The starting design was an antibody Fv directed at a lipoyl-binding domain-containing protein from unclassified Candidatus Omnitrophota, or possibly one domain of it.

Target: MEVEVRVPDFEDVEKVTVSYWHFKEGDQVEEGKDLVEVATEKAVFNIPAPCSGILKTQVVKEGETIRPSEVIAVIQRQ

Starting Fv: VH: QVQLVQSGSEVKKPGASVTVSCKASGYDFIYEIMHWVRQAPGQGLEWIGWIYPDVGMTNYGQKFEDRVSMTRETSISTAYMELRSLRSDDTAVYYCLTRLKRGGSTKRYWGQGTLVTVSS VL: DIQMTQSPSTLSASVGDRVTITCRASQTVGTSVAWYQQKPGKAPNILIYKASNLVNGVPARFSGGGSGTEFTLTISGLQPDDFATYYCQQSQREPWTFGQGTKVEIK

All structures and binding effects here are computed predictions, not experimental results. Numbering is sequential along each chain. H: and L: mark the heavy and light chains, and residues without a prefix are the target's.

The Fv straddled an acidic loop running from V7 to D12. CDR-H1 lay against R6 through F10, while CDR-H2 covered P8, F10, F45, P48 and P50. Arginines in CDR-H3 paired with D9 and E11, and the light chain met E11, D12, E14 and K42. Each design was built on and compared with the template, the best design up to that point.

## Design 1: H:Y52→D

H:Y52, in CDR-H2, rested on P8. With aspartate there, recognition of the target was predicted to deteriorate sharply. The aspartate still reached P8 and salt bridges formed elsewhere, but H:I33 lost its contact with F10 and its backbone hydrogen bond to D9. A small charged group was probably a poor replacement for a ring against proline.

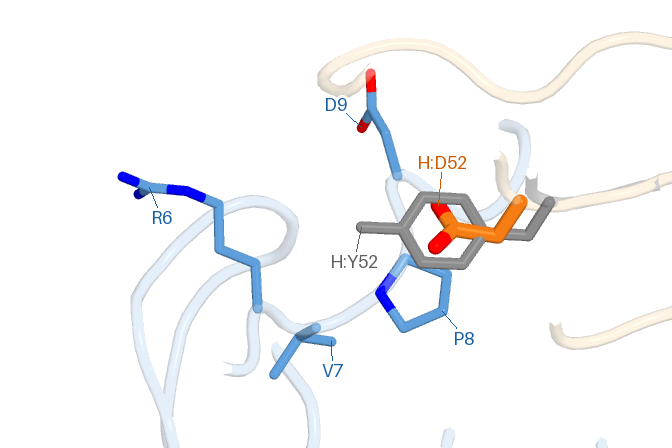
H:Y52→D near R6, V7, P8 and D9, with the old side chain gray, the new one orange and the target's residues blue. In every panel, a dashed line is a polar contact in that particular model; the text counts only contacts that most of the models share.

## Design 2: H:Y31→E

H:Y31, in CDR-H1, lay against R6. There was reason to expect that glutamate made binding much weaker. Despite its opposite charge, it only grazed R6, and H:I33 lost its hold on D9. The arginine seemed better served by a broad ring surface.

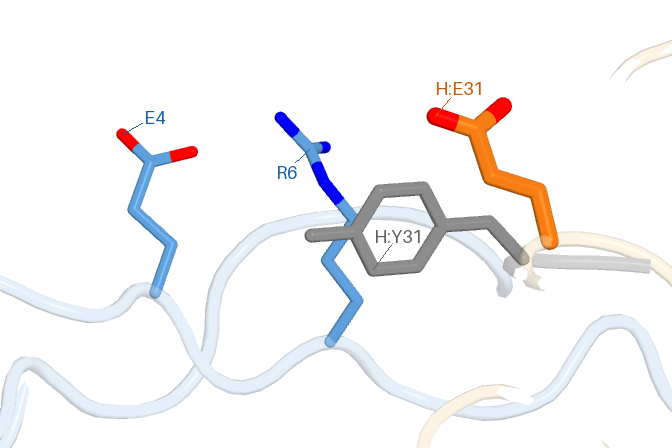
H:Y31→E beside E4 and R6.

## Design 3: H:R99→L + L:S32→H

H:R99, in CDR-H3, formed salt bridges with D9 and E11 and hydrogen-bonded to the D9 backbone. L:S32, in CDR-L1, brushed D12 and K42. In the prediction, this mutant looked like a wash and was set aside. The leucine kept only packing against E11, and the histidine leaned on K42. Either the arginine's polar contacts were worth little or the histidine made up for them.

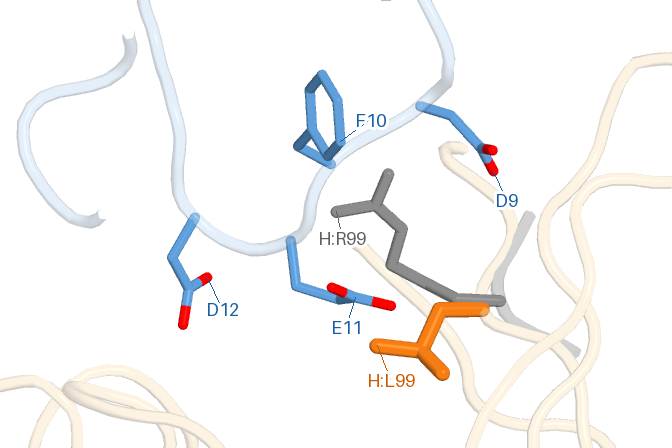
H:R99→L beside D9, F10, E11 and D12.

## Design 4: H:E32→H

H:E32, in CDR-H1, held a negative charge close to D9. Grafting histidine onto the template improved its predicted grip, and this design became the new template. H:H32 hydrogen-bonded to D9, while H:R99 gave up its salt bridge to that residue. Exchanging repulsion for a hydrogen bond was the likely benefit.

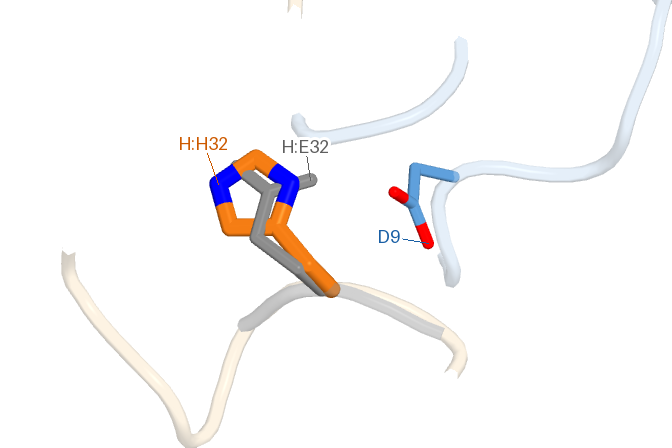
H:E32→H beside D9.

## Design 5: H:Y52→L

Leucine replaced the tyrosine ring over P8. Recognition was predicted to deteriorate severely. No reliable pose emerged, so the new contacts could not be read, but hydrophobicity alone seemed insufficient here.

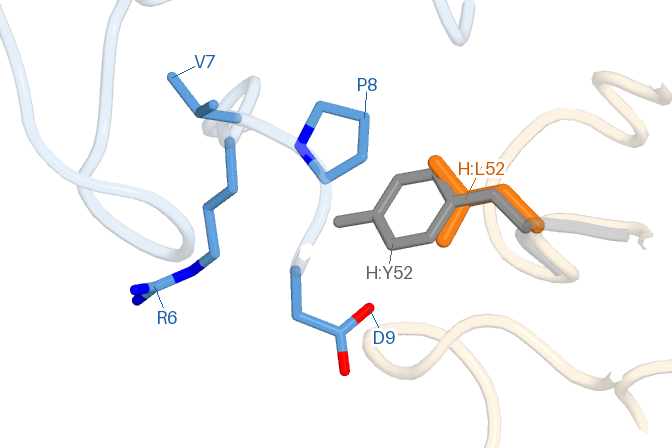
H:Y52→L near R6, V7, P8 and D9.

## Design 6: H:Y31→D

Aspartate took the place of the ring against R6. There was reason to expect weaker binding. It only skimmed R6 and D9, although H:H32 gained packing on D9. As with glutamate, the lost ring contact was the probable cost, and the nearby acidic loop may have disfavored another negative charge.

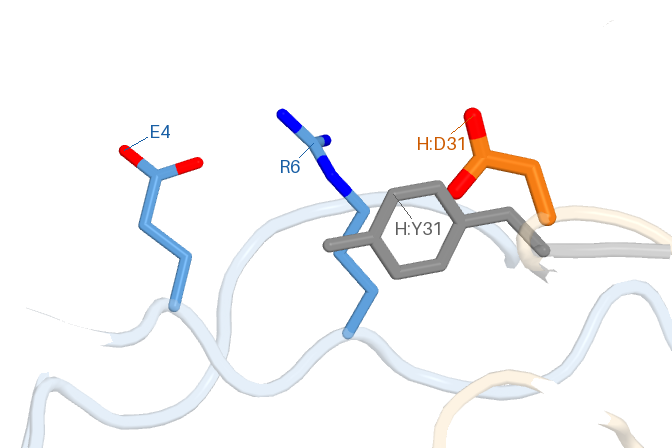
H:Y31→D beside E4 and R6.

## Design 7: H:Y52→F + L:S91→G

H:Y52 covered P8, while L:S91, in CDR-L3, hydrogen-bonded to D12 and, through a backbone bond, to K42. The modelled mutant looked like a step backward. The phenylalanine spread over R6, V7 and P8, and the glycine kept the K42 bond but not the one to D12. H:R99 also lost its salt bridge to E11. Each substitution removed a hydroxyl, and either could have been responsible.

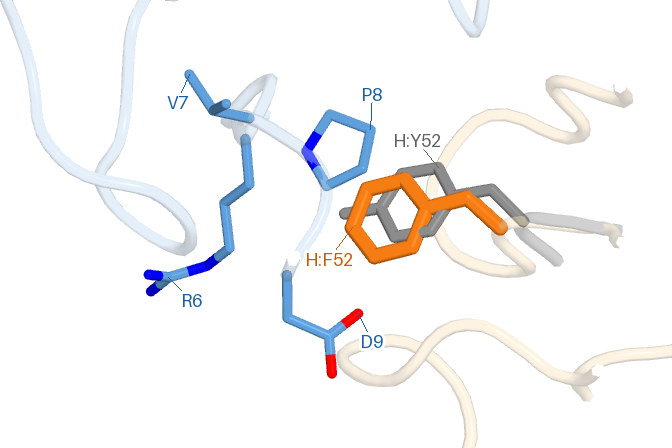
H:Y52→F near R6, V7, P8 and D9.

## Design 8: H:Y52→R

Arginine was substituted for the tyrosine on P8. Placing it in the template greatly loosened the predicted grip, and the complex could not be modelled with confidence. Taken with aspartate and leucine, this suggested a need for an aromatic ring at this position.

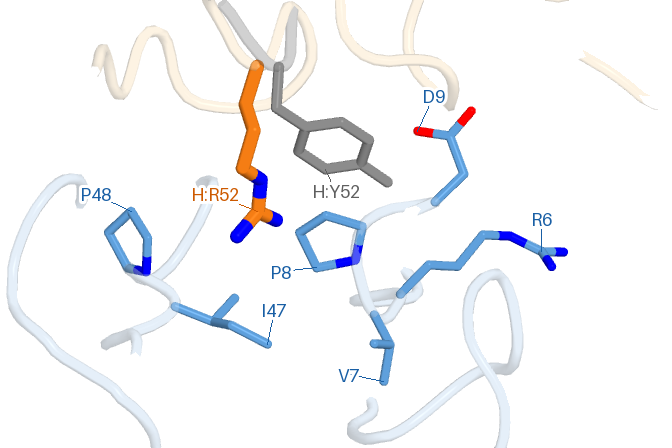
H:Y52→R laid onto the template's pose, near R6, V7, P8, D9, I47 and P48.

## Design 9: H:Y31→F

This substitution removed the hydroxyl from the ring that met R6. Recognition was predicted to continue essentially unaltered, and tyrosine stayed. Phenylalanine lay against R6 too, implying that the ring mattered more than its hydroxyl.

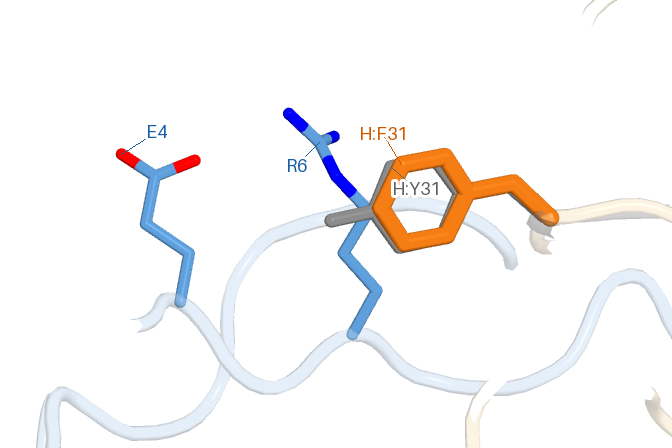
H:Y31→F beside E4 and R6.

## Design 10: H:Y31→W + H:D54→Q

H:Y31 rested on R6, and H:D54, in CDR-H2, made only glancing contact with E4 and P50. There was reason to expect that the pair made binding stronger, and both entered the template. Tryptophan kept the R6 contact, while glutamine hydrogen-bonded to the E4 backbone and settled against P50. In the light chain, L:S32 gained a hydrogen bond to D12, and L:K50 lost its salt bridge to E14. Replacing an acid near E4 with a longer, neutral donor was a plausible benefit, but the two substitutions could not be separated.

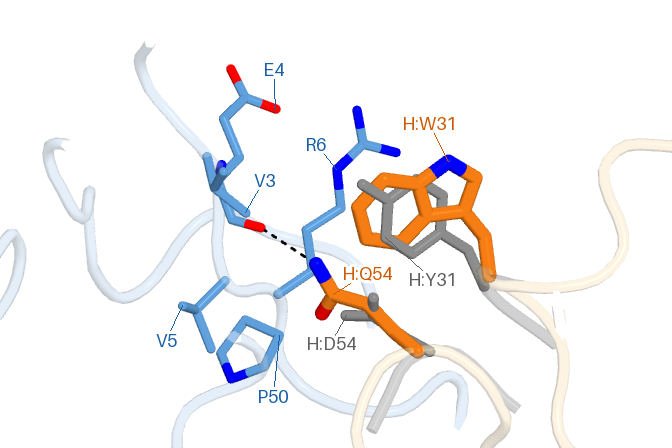
H:Y31→W + H:D54→Q near V3, E4, V5, R6 and P50.

## Design 11: H:M57→L

H:M57, in CDR-H2, spanned P8, F45 and I47. The leucine mutant looked like a wash in the model and was not kept. Leucine retained only F45, while H:Q54 gained a hydrogen bond to the R6 backbone. A shorter hydrophobic side chain was apparently enough.

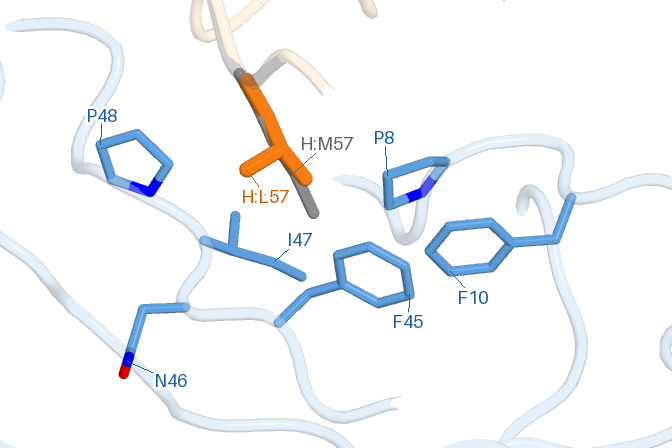
H:M57→L near P8, F10, F45, N46, I47 and P48.

## Design 12: H:V55→W

H:V55, in CDR-H2, sat against P48 and P50. Grafting in tryptophan loosened the predicted grip considerably. The indole reached P8, I47 and P48, but H:I33 and H:M57 came off P8, and H:W50 came off F45. Its bulk probably crowded out its neighbors.

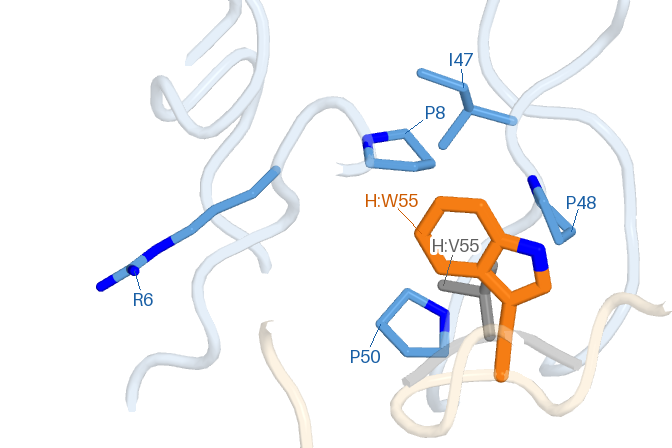
H:V55→W near R6, P8, I47, P48 and P50.

## Design 13: H:W31→Y + H:R99→T

H:W31 lay on R6, while H:R99 hydrogen-bonded to the D9 backbone and formed a salt bridge with E11. With both substitutions made, recognition was predicted to improve, and this design became the template. The restored tyrosine held R6, and threonine hardly reached D9 or E11. H:H32 gained packing on D9, H:M57 reached P48, and H:Q54 traded its P50 contact for a hydrogen bond to the R6 backbone. A smaller residue at H:99 may have let the loops settle closer, though neither substitution was tested alone.

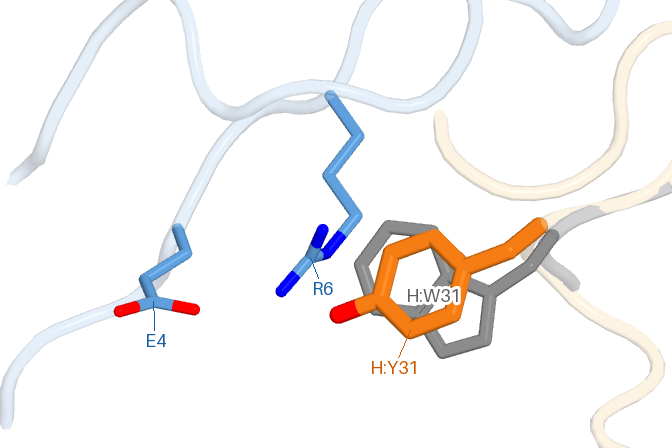
H:W31→Y beside E4 and R6.

## Design 14: L:W96→K

L:W96, in CDR-L3, had only slight contact with E11 in this template. There was reason to expect that lysine made binding weaker. It formed no salt bridge with E11, and L:S32 lost its hydrogen bond to D12. The direct contacts explained little. The tryptophan may have supported the surrounding loops.

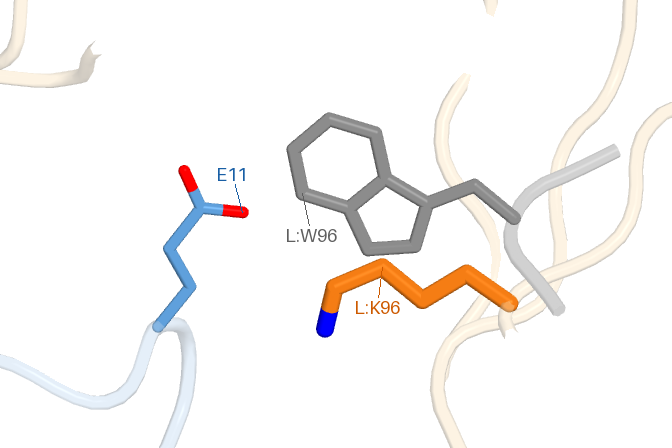
L:W96→K beside E11.

## Design 15: H:I33→Y + L:S91→V

H:I33, in CDR-H1, nestled against P8, D9 and F10, with a backbone hydrogen bond to D9. L:S91 bonded to D12 and K42. This mutant looked like a large step backward in the prediction. Tyrosine lost F10 and the D9 bond, while valine touched E11 and D12 but could not replace the serine's bond to D12. H:W50 also left F10 and F45, and H:Y52 lost a hydrogen bond to the R6 backbone. Crowding at H:33, the missing serine hydroxyl, or both could have been the cause.

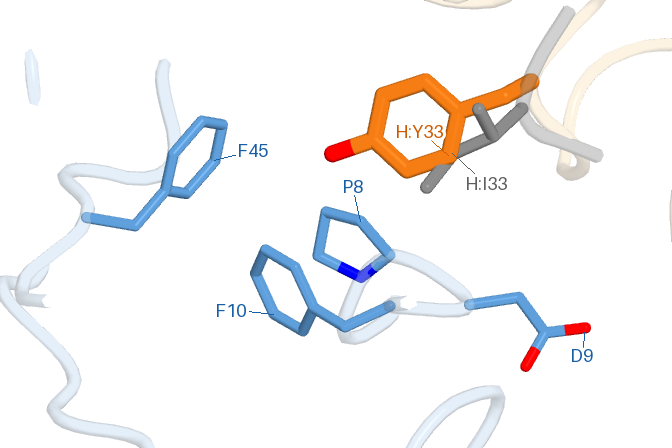
H:I33→Y near P8, D9, F10 and F45.

## Design 16: H:N59→I

H:N59, in CDR-H2, sat at the fringe of F45. Putting isoleucine there left the predicted grip about unchanged, so asparagine remained. The isoleucine did make closer contact with F45, but extra packing at this edge seemed to add little.

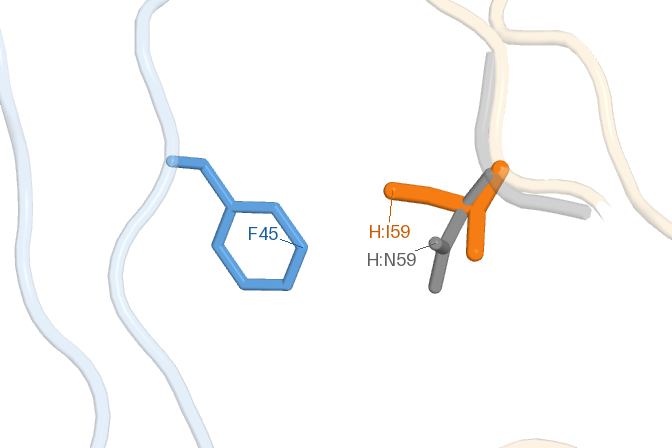
H:N59→I beside F45.

## Design 17: H:T99→R + L:S32→F

H:T99 lightly touched D9 and E11, and L:S32 lay against D12 and hydrogen-bonded to it. With both replaced, recognition was predicted to deteriorate. Arginine recovered its D9 backbone bond and E11 salt bridge, while phenylalanine met D12 without a hydrogen bond. An unpartnered carboxylate beside a ring could have been costly, as could the arginine's bulk.

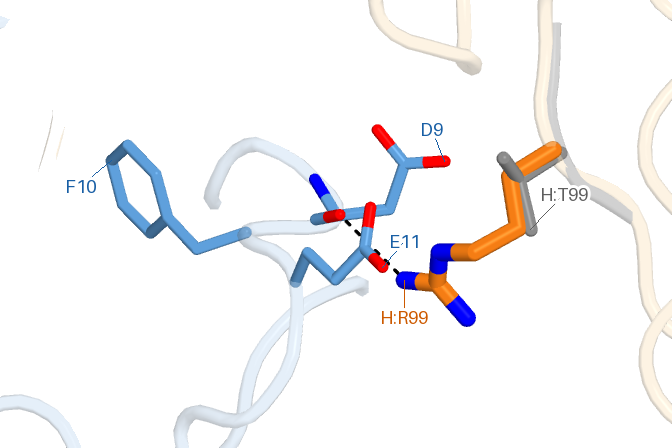
H:T99→R beside D9, F10 and E11.

## What the predictions favored

Design 13 was the best overall. It differed from the start by H:E32→H + H:D54→Q + H:R99→T and was predicted to bind far better, with a confidently modelled interface.

Final Fv: VH: QVQLVQSGSEVKKPGASVTVSCKASGYDFIYHIMHWVRQAPGQGLEWIGWIYPQVGMTNYGQKFEDRVSMTRETSISTAYMELRSLRSDDTAVYYCLTTLKRGGSTKRYWGQGTLVTVSS VL: DIQMTQSPSTLSASVGDRVTITCRASQTVGTSVAWYQQKPGKAPNILIYKASNLVNGVPARFSGGGSGTEFTLTISGLQPDDFATYYCQQSQREPWTFGQGTKVEIK

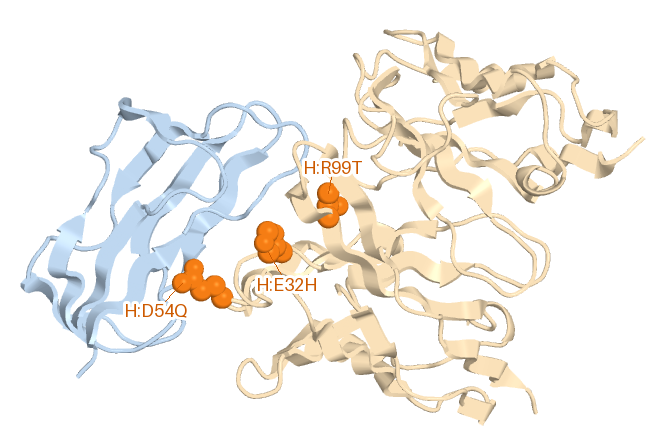
The whole final complex, with the target pale blue, the binder pale orange and the side chains that differ from the start as orange spheres.

The predictions favored an aromatic ring at H:31 against R6 and tyrosine at H:52 over P8. Around them, H:I33, H:W50, H:V55 and H:M57 covered the nonpolar surface formed by P8, F10, F45, I47, P48 and P50. Compact side chains appeared to suit H:33 and H:55, while H:57 accepted either methionine or leucine.

Along the acidic loop, the models favored hydrogen-bond donors, most clearly histidine at H:32 facing D9. The support for glutamine at H:54 along the E4 and R6 backbone, threonine at H:99, and serines at L:32 and L:91 beside D12 came only from paired substitutions. H:R108 supplied a salt bridge to E11, but adding positive charge nearby did not reliably help. The predictions argued against acids at H:31 and H:32, nonaromatic residues at H:52, a bulky ring at H:55, and lysine in place of L:W96.